# Substitutions in a minibinder against a PaaX family regulator

The target is a PaaX family transcriptional regulator C-terminal domain-containing protein from Actinomycetes.

Target sequence: MQAGQARRVDPAGSAGEERDLIAQAWDLAAIRPLFTDFVERFAGLDPATDEDAFVARLRMVHAWRLVFDRDPRLPVEFLPPDWPGTAATDLFIDNWLTWYEAADRWWRGLCAG

Starting binder sequence: SLEKLFKLYDKLDKIMNDIAEEYKDVKDDDDRIEELKKIINIITIAIAVVAKALFKKIKEKKKKQ

Computed backbone of the complex, before any changes:
Amino acid sequence: MQAGQARRVDPAGSAGEERDLIAQAWDLAAIRPLFTDFVERFAGLDPATDEDAFVARLRMVHAWRLVFDRDPRLPVEFLPPDWPGTAATDLFIDNWLTWYEAADRWWRGLCAG
Amino acid sequence: SLEKLFKLYDKLDKIMNDIAEEYKDVKDDDDRIEELKKIINIITIAIAVVAKALFKKIKEKKKKQ
């Protein structure tokens, strides 16, 4: 129990205190880099071949699974306004769709033969 | 079997692409956006599991040859 910061009746200060308590309880400082590292790792990738696109999709699936297992799944109002969760999801979806046709060409070749 | 894993991966891939297309198209419906995020995450787990099993079986067949 952290007894030194008792600001119980100030609604504006209470919102800041609630976010501080949530950040500690969910260890948001440790979780945030998982999301930002995901974004840094996968932003701007341009797979050169159909096989590279397929492999990139699978690597991204594996990485995304590890990231969202750690996702606090808190309503957005409890998260910092710059929380990277939406940006990471948007990137995942954008890459998935952008790489689809190349990955599907390789996949069809693999299944045929 | 390897054939079943190929078919399952293909089905999951098509489902994910359909969900991803909707996610890009949905606007101003926060409830639907959050629902799609949950579905994306579930399908991601399924793809990861099936892909791991599929490539493990491919490796096993090559070793037998």

All structures and outcomes here are computational predictions, and none has been tested in the laboratory.

## Helix 1 and the surface around target Trp96

The first variant changes binder Met16 to Arg, Tyr23 to Trp and Ile40 to Leu, and is computed to be strongly unfavorable. In the starting design, Met16 and Ile40 cover a hydrophobic patch of target Phe92, Ile93 and Trp96, while Tyr23 hydrogen-bonds to target Asp90. The variant cannot be placed reliably on the target, so its contacts are unknown. Burying a charge at position 16 could be costly, but no substitution is isolated.

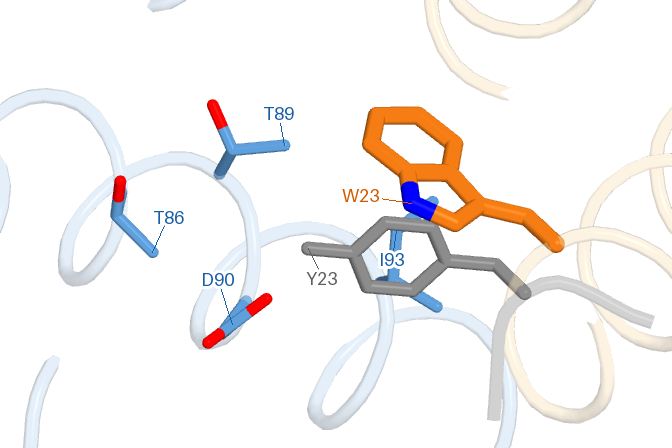
Tyr23 to Trp near target Thr86, Thr89, Asp90 and Ile93, with the old side chain gray, the new one orange and target residues blue. Throughout, dashed lines are the polar contacts of just the one model drawn; only those that persist from model to model count as bonds in the text.

Changing Phe6 to Ile and Asp13 to Asn in the starting design is computed to be favorable. Ile6 keeps contact with target Trp107 and Cys111 but not Leu110. Asp13 has a salt bridge to target Arg57, yet also lies near the negative target Asp104; neutral Asn13 rests against target Trp96. Relief of that repulsion may outweigh the lost bridge, though Ile6 could also contribute. Both substitutions enter the parent sequence, the best design so far, from which each new variant is made.

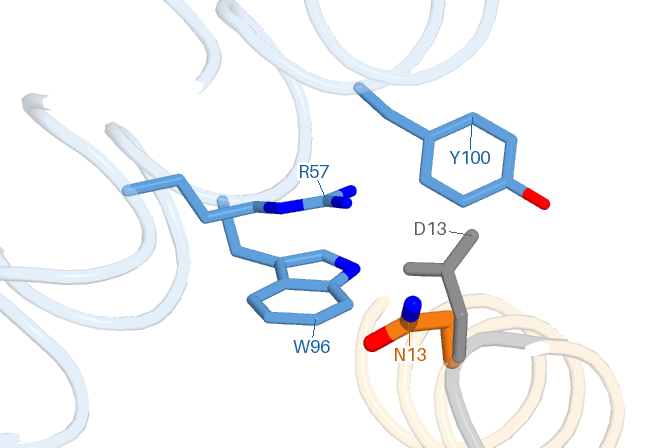
Asp13 to Asn, with target Arg57, Trp96 and Tyr100.

Ala20 to Met with Phe55 to Leu is computed to be about neutral, leaving the parent sequence as it is. The longer Met20 reaches target Phe92 and Trp96, but binder Met16 loses its contact with the former and binder Asn17 its hydrogen bond to the latter. Leu55 gives up most of the ring's packing against target Phe54, Leu58 and Trp107. Gains and losses may cancel.

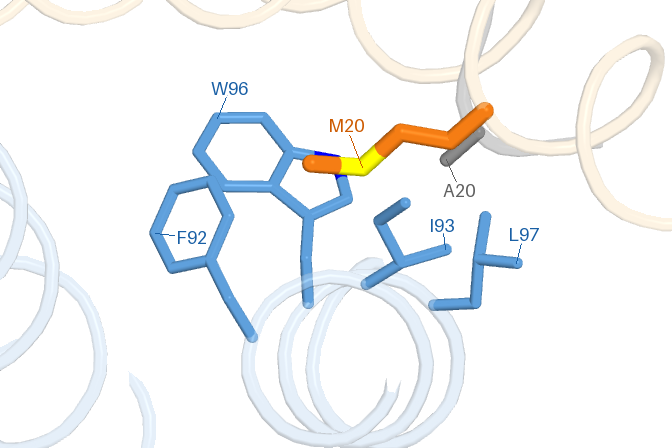
Ala20 to Met beside target Phe92, Ile93, Trp96 and Leu97.

Together, Lys14 to Val, Met16 to Val and Lys37 to Asn are computed to be strongly unfavorable, and are dropped. Position 14 has little contact to lose. Val16 keeps target Trp96 but falls short of Phe92, and Asn37 lacks the lysine's hydrogen bond to target Thr86. Valine branches close to the backbone and suits helices poorly, so helix 1 itself may also suffer.

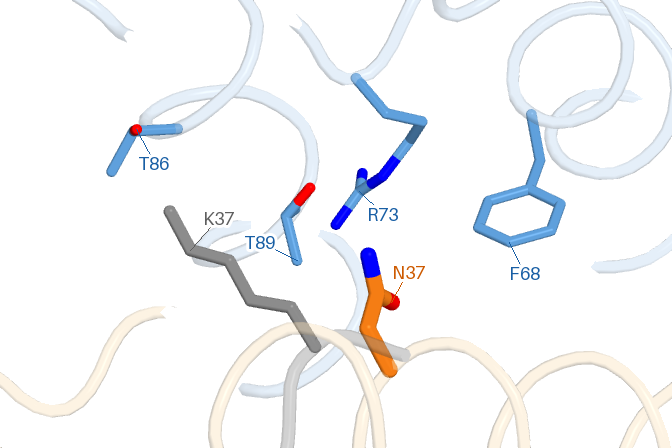
Lys37 to Asn among target Phe68, Arg73, Thr86 and Thr89.

For Lys4 to Glu with Asn17 to Ser, the computed effect is negligible, and neither is kept. Position 4 makes no lasting contact in either form. Ser17 preserves the hydrogen bond to target Trp96 and the contact with target Tyr100, suggesting that a small hydroxyl group can do the amide's main job.

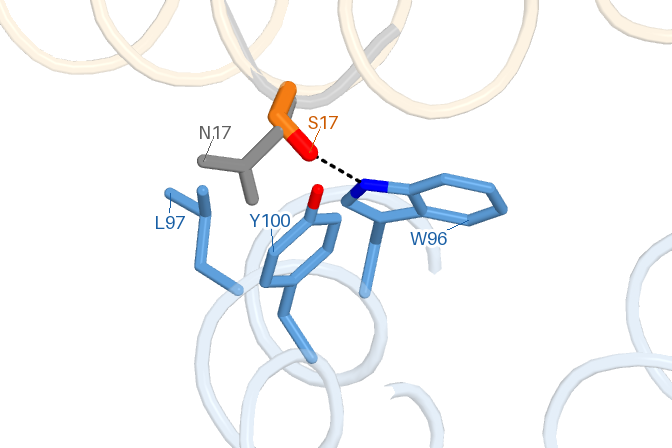
Asn17 to Ser, with target Trp96, Leu97 and Tyr100.

The combination of Lys4 to Glu, Ala20 to Met and Thr44 to Val is computed to be roughly neutral, so the parent sequence stands. Glu4 stays off the interface, and Met20 again gains target Phe92 as binder Met16 loses it. On helix 2, Val44 keeps target Trp64 and Arg65 while trading Val61 for Phe68 and Phe92. Valine has nearly the shape of threonine, which probably explains the tolerance.

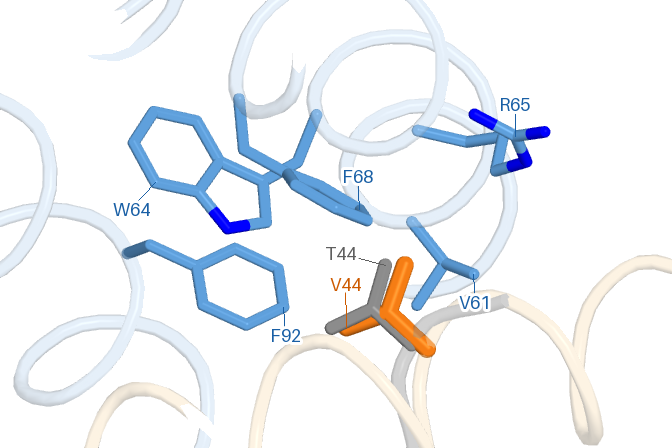
Thr44 to Val amid target Val61, Trp64, Arg65, Phe68 and Phe92.

## The ends of helix 1 and the middle of helix 2

Ile6 to Leu with Ile47 to Leu is computed to be unfavorable, and both isoleucines stay. Leu6 touches the same target residues as before, Trp107 and Cys111, whereas Leu47 loses target Val61. The hydrogen bonds from binder Asp10 to target Trp107 and from binder Asn17 to target Trp96 also disappear. Moving a side chain's branch point may be enough to alter how the helices sit.

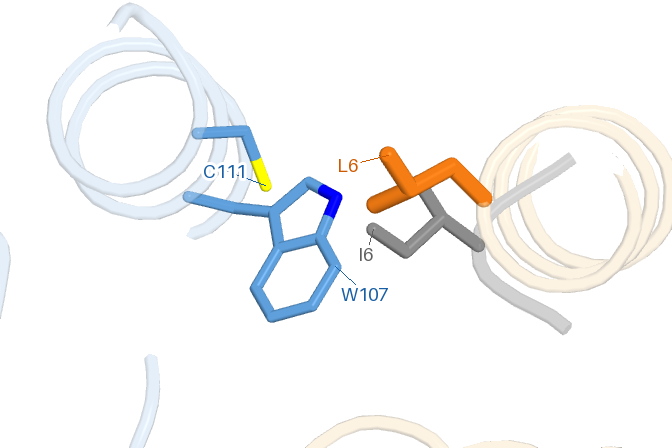
Ile6 to Leu next to target Trp107 and Cys111.

A variant carrying Glu21 to Asn, Lys24 to Ile and Ala48 to Arg is computed to be highly unfavorable and is set aside. Position 21 only grazes target Leu97 either way. Ile24 loses the salt bridge to target Asp94 and the contact with target Ile93. Arg48 gains a hydrogen bond to target His62, but binder Asn17 and Thr44 lose their contacts with target Trp96 and Trp64, respectively. The missing bridge and the arginine's bulk are both plausible causes.

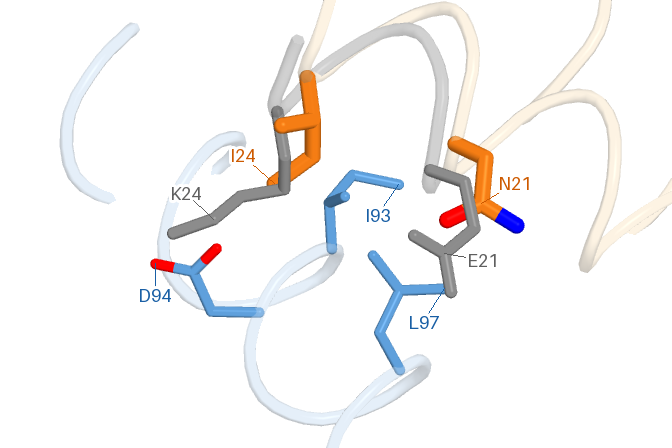
Lys24 to Ile and Glu21 to Asn, with target Ile93, Asp94 and Leu97.

When Tyr9 goes to Trp, Asn41 to Asp and Thr44 to Phe, the result is computed to be strongly unfavorable, and the parent sequence is retained. Trp9 adds contact with target Leu58, but Asp41 loses the hydrogen bond to target Trp64. Phe44 leaves target Val61, Trp64 and Arg65 for Phe92, which binder Met16 and Ile40 no longer cover. The ring may be too large for the threonine's niche.

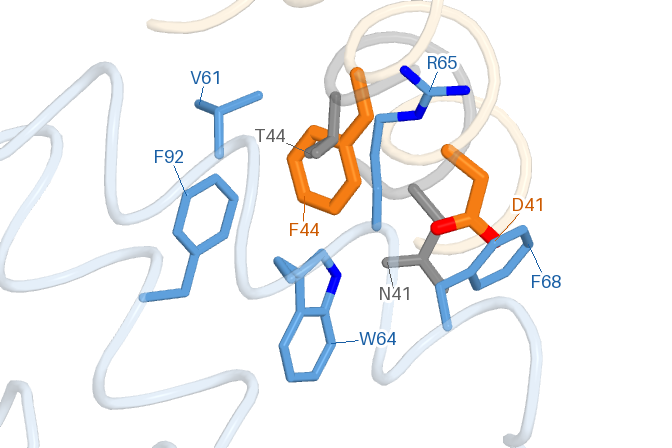
Thr44 to Phe and Asn41 to Asp near target Val61, Trp64, Arg65, Phe68 and Phe92.

Met16 to Ser plus Glu21 to Arg is computed to make little difference and is not carried forward. Ser16 loses target Phe92 but hydrogen-bonds to target Trp96, and Arg21 lies along target Leu97. The binder shifts, and its Ile6 and Asp10 lose their interactions with target Trp107. Methionine thus appears replaceable at position 16, perhaps because the new contacts compensate.

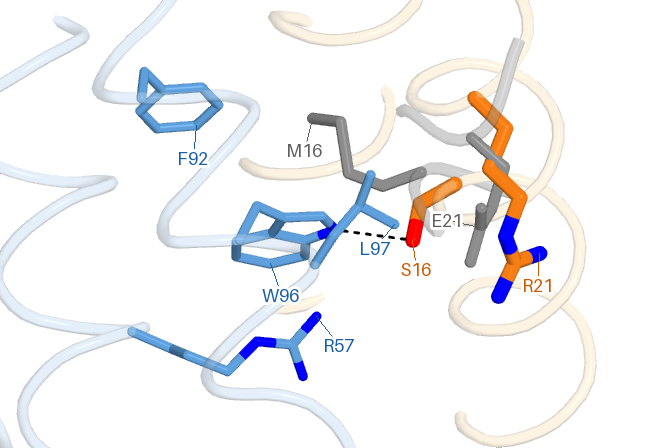
Met16 to Ser and Glu21 to Arg, with target Arg57, Phe92, Trp96 and Leu97.

## Helix 2 and the target from His62 to Arg73

Asn17 to Ser, Lys38 to Asp and Ala48 to Ser are together computed to be favorable, and all three join the parent sequence. Ser17 keeps the hydrogen bond to target Trp96. Where Lys38 has no stable partner, Asp38 forms a salt bridge with target Arg73, as binder Glu34 now does too. Ser48 hydrogen-bonds to target His62 and Arg65, which alanine only brushes, and binder Lys52 also meets that histidine. Since Ser17 appears in an earlier neutral variant, the gain probably comes from helix 2, though positions 38 and 48 cannot be separated.

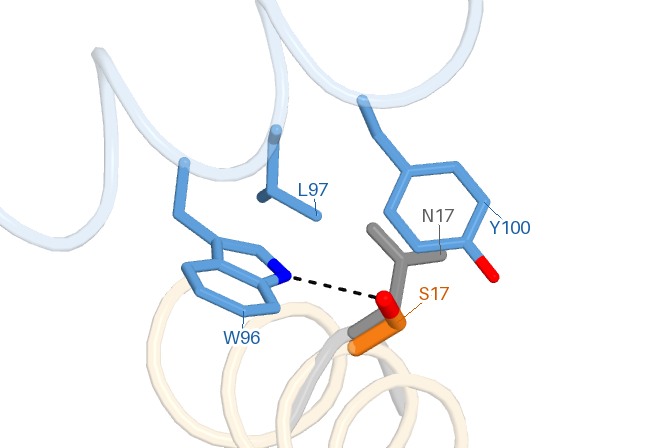
Asn17 to Ser beside target Trp96, Leu97 and Tyr100.

On this new parent sequence, Glu21 to Met with Thr44 to His is computed to be strongly unfavorable, and is discarded. Met21 still touches target Leu97. His44 gains a hydrogen bond to the backbone of target Arg65 but loses target Val61. Farther away, binder Glu34 loses its salt bridge and binder Phe55 parts from target Trp107. As with phenylalanine, a ring at position 44 may keep the helix from seating closely.

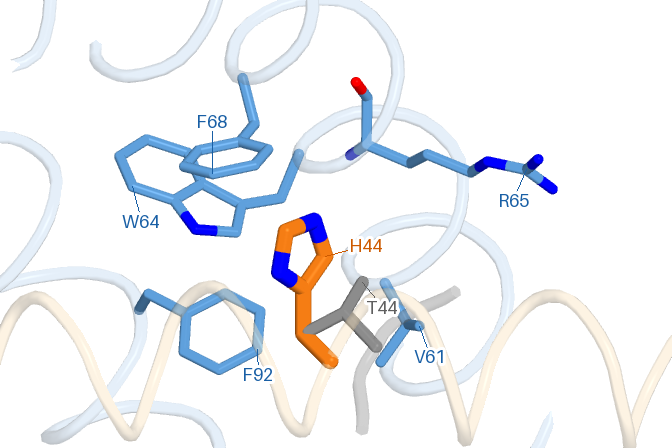
Thr44 to His among target Val61, Trp64, Arg65, Phe68 and Phe92.

## The rim of the interface

Replacing Tyr9 with Phe and Val49 with Ala is computed to be essentially neutral, and the parent sequence is unchanged. Phe9 lies against target Phe54 and Trp107 just as tyrosine does, suggesting that the ring matters more than the hydroxyl. Ala49 gives up only a glancing contact with target Arg65.

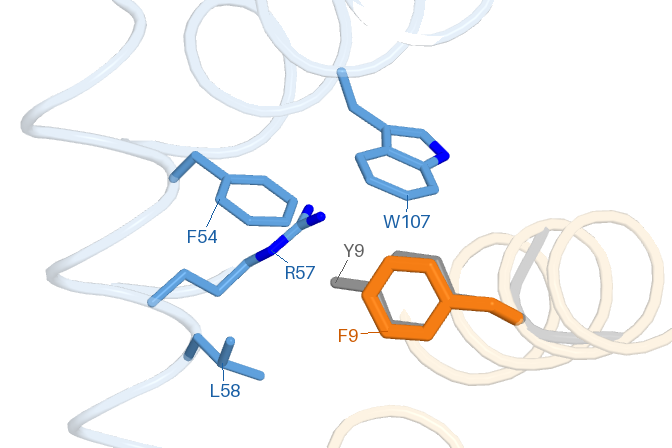
Tyr9 to Phe, with target Phe54, Arg57, Leu58 and Trp107.

With Tyr23 to Lys, Lys37 to Leu and Phe55 to Leu, the computed outcome is about level, and none is adopted. Lys23 retains only target Ile93, losing the hydrogen bond to target Asp90. Leu37 exchanges the hydrogen bond to target Thr86 for contact with target Arg73, and Leu55 merely skims target Leu58. Binder Asn13 and Ile58 pick up target Arg57 and Trp107, respectively, but the contacts do not fully explain why the losses cost so little.

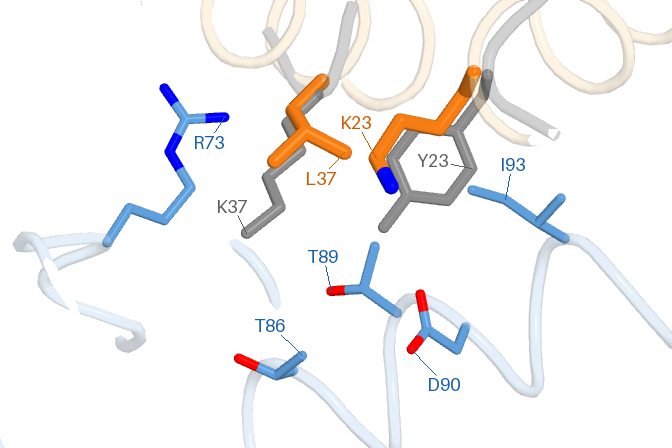
Tyr23 to Lys and Lys37 to Leu near target Arg73, Thr86, Thr89, Asp90 and Ile93.

Asn13 to Val with Glu34 to Tyr is computed to be neither favorable nor unfavorable, so the parent sequence holds. Val13 rests on target Trp96 as asparagine does. Tyr34 loses the salt bridge and backbone hydrogen bond to target Arg73 and only brushes target Leu74, Pro75 and Val76. Binder Asp38 may be a sufficient partner for that arginine.

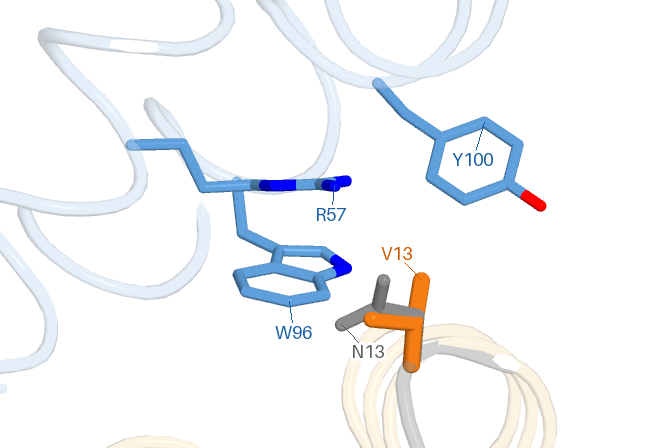
Asn13 to Val beside target Arg57, Trp96 and Tyr100.

## Helix 1 between target Trp96 and Trp107

The set of Met16 to Ile, Ser17 to Asp and Ser48 to Ala is computed to be highly unfavorable and is not kept. Ile16 loses target Phe92, and Ala48 cannot hydrogen-bond to target His62 and Arg65 as serine does. Asp17 loses the hydrogen bond to target Trp96 and brings a charge near a largely hydrophobic surface. Binder Ile6 and Asp10 also lose their hold on target Trp107. Any of the three substitutions could contribute.

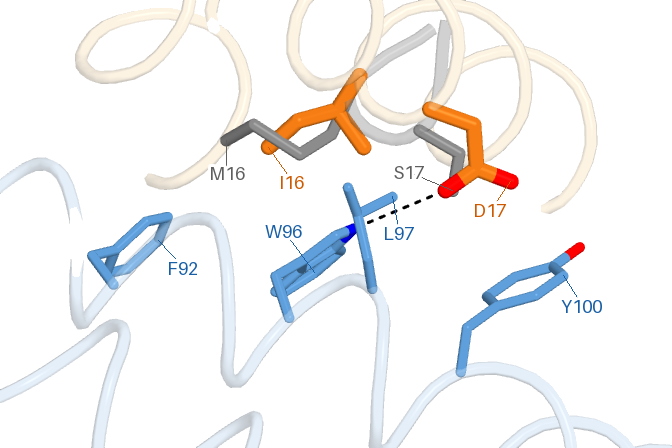
Ser17 to Asp and Met16 to Ile, with target Phe92, Trp96, Leu97 and Tyr100.

Changing Asp10 to Gln, Asn13 to Trp and Phe55 to Leu is computed to be strongly unfavorable, and the parent sequence remains. Trp13 spreads across target Phe54, Arg57, Trp96, Tyr100, Ala103 and Asp104. However, Gln10 loses the salt bridge to target Arg108 and the hydrogen bond to target Trp107, and Leu55 has no lasting contact. Binder Lys37 and Ser48 also lose hydrogen bonds to target Thr86 and His62, respectively. Because Leu55 is tolerated in earlier variants, the lost charge or the tryptophan's bulk is the likelier cause.

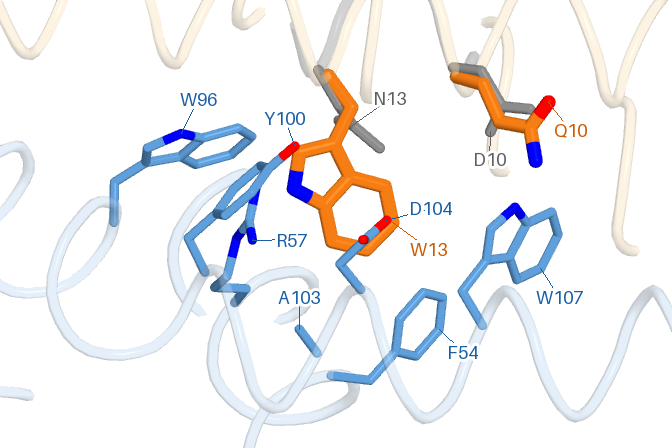
Asn13 to Trp and Asp10 to Gln among target Phe54, Arg57, Trp96, Tyr100, Asp104 and Trp107.

## The interface as a whole

The best design overall carries Phe6 to Ile, Asp13 to Asn, Asn17 to Ser, Lys38 to Asp and Ala48 to Ser. It is computed to be favorable relative to the start, and its interface is predicted with confidence.

Final binder sequence: SLEKLIKLYDKLNKIMSDIAEEYKDVKDDDDRIEELKDIINIITIAISVVAKALFKKIKEKKKKQ

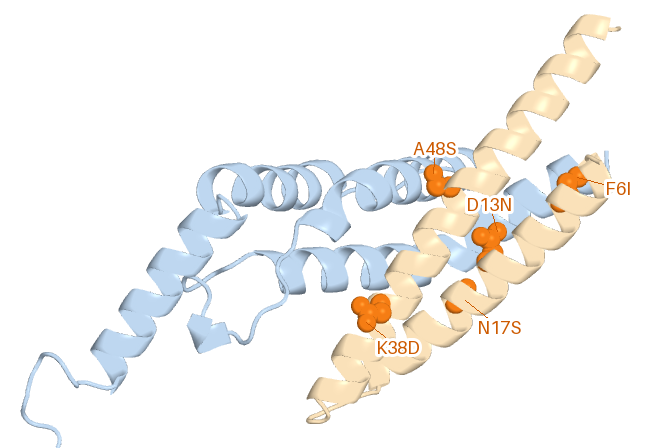
The final complex, with the target pale blue, the binder pale orange and side chains that differ from the start as orange spheres.

Every variant combines substitutions, so preferences at single positions are inferences. The predictions favor a hydrophobic binder face: Ile6 and an aromatic ring at position 9 against target Trp107, with Met16, Ile40 and Ile47 over target Phe92, Trp96 and Val61. Within that face they favor modest, uncharged side chains, namely Asn or Val at binder position 13, Ser or Asn at 17, and Thr or Val at 44.

Around it, the favored design matches polar groups, pairing binder Asp10, Lys24 and Asp38 with target Arg108, Asp94 and Arg73, respectively. Binder Asn41 hydrogen-bonds to target Trp64, and binder Ser48 to target His62 and Arg65. Binder positions 4, 20, 34, 49 and 55 appear more forgiving.

The predictions argue against rings at binder position 44, Trp at 13, Asp at 17, Arg at 48, and Arg, Val or Ile at 16. They also discourage giving up the salt bridges at positions 10 and 24, or adding bulk that gains contacts locally while undoing them elsewhere.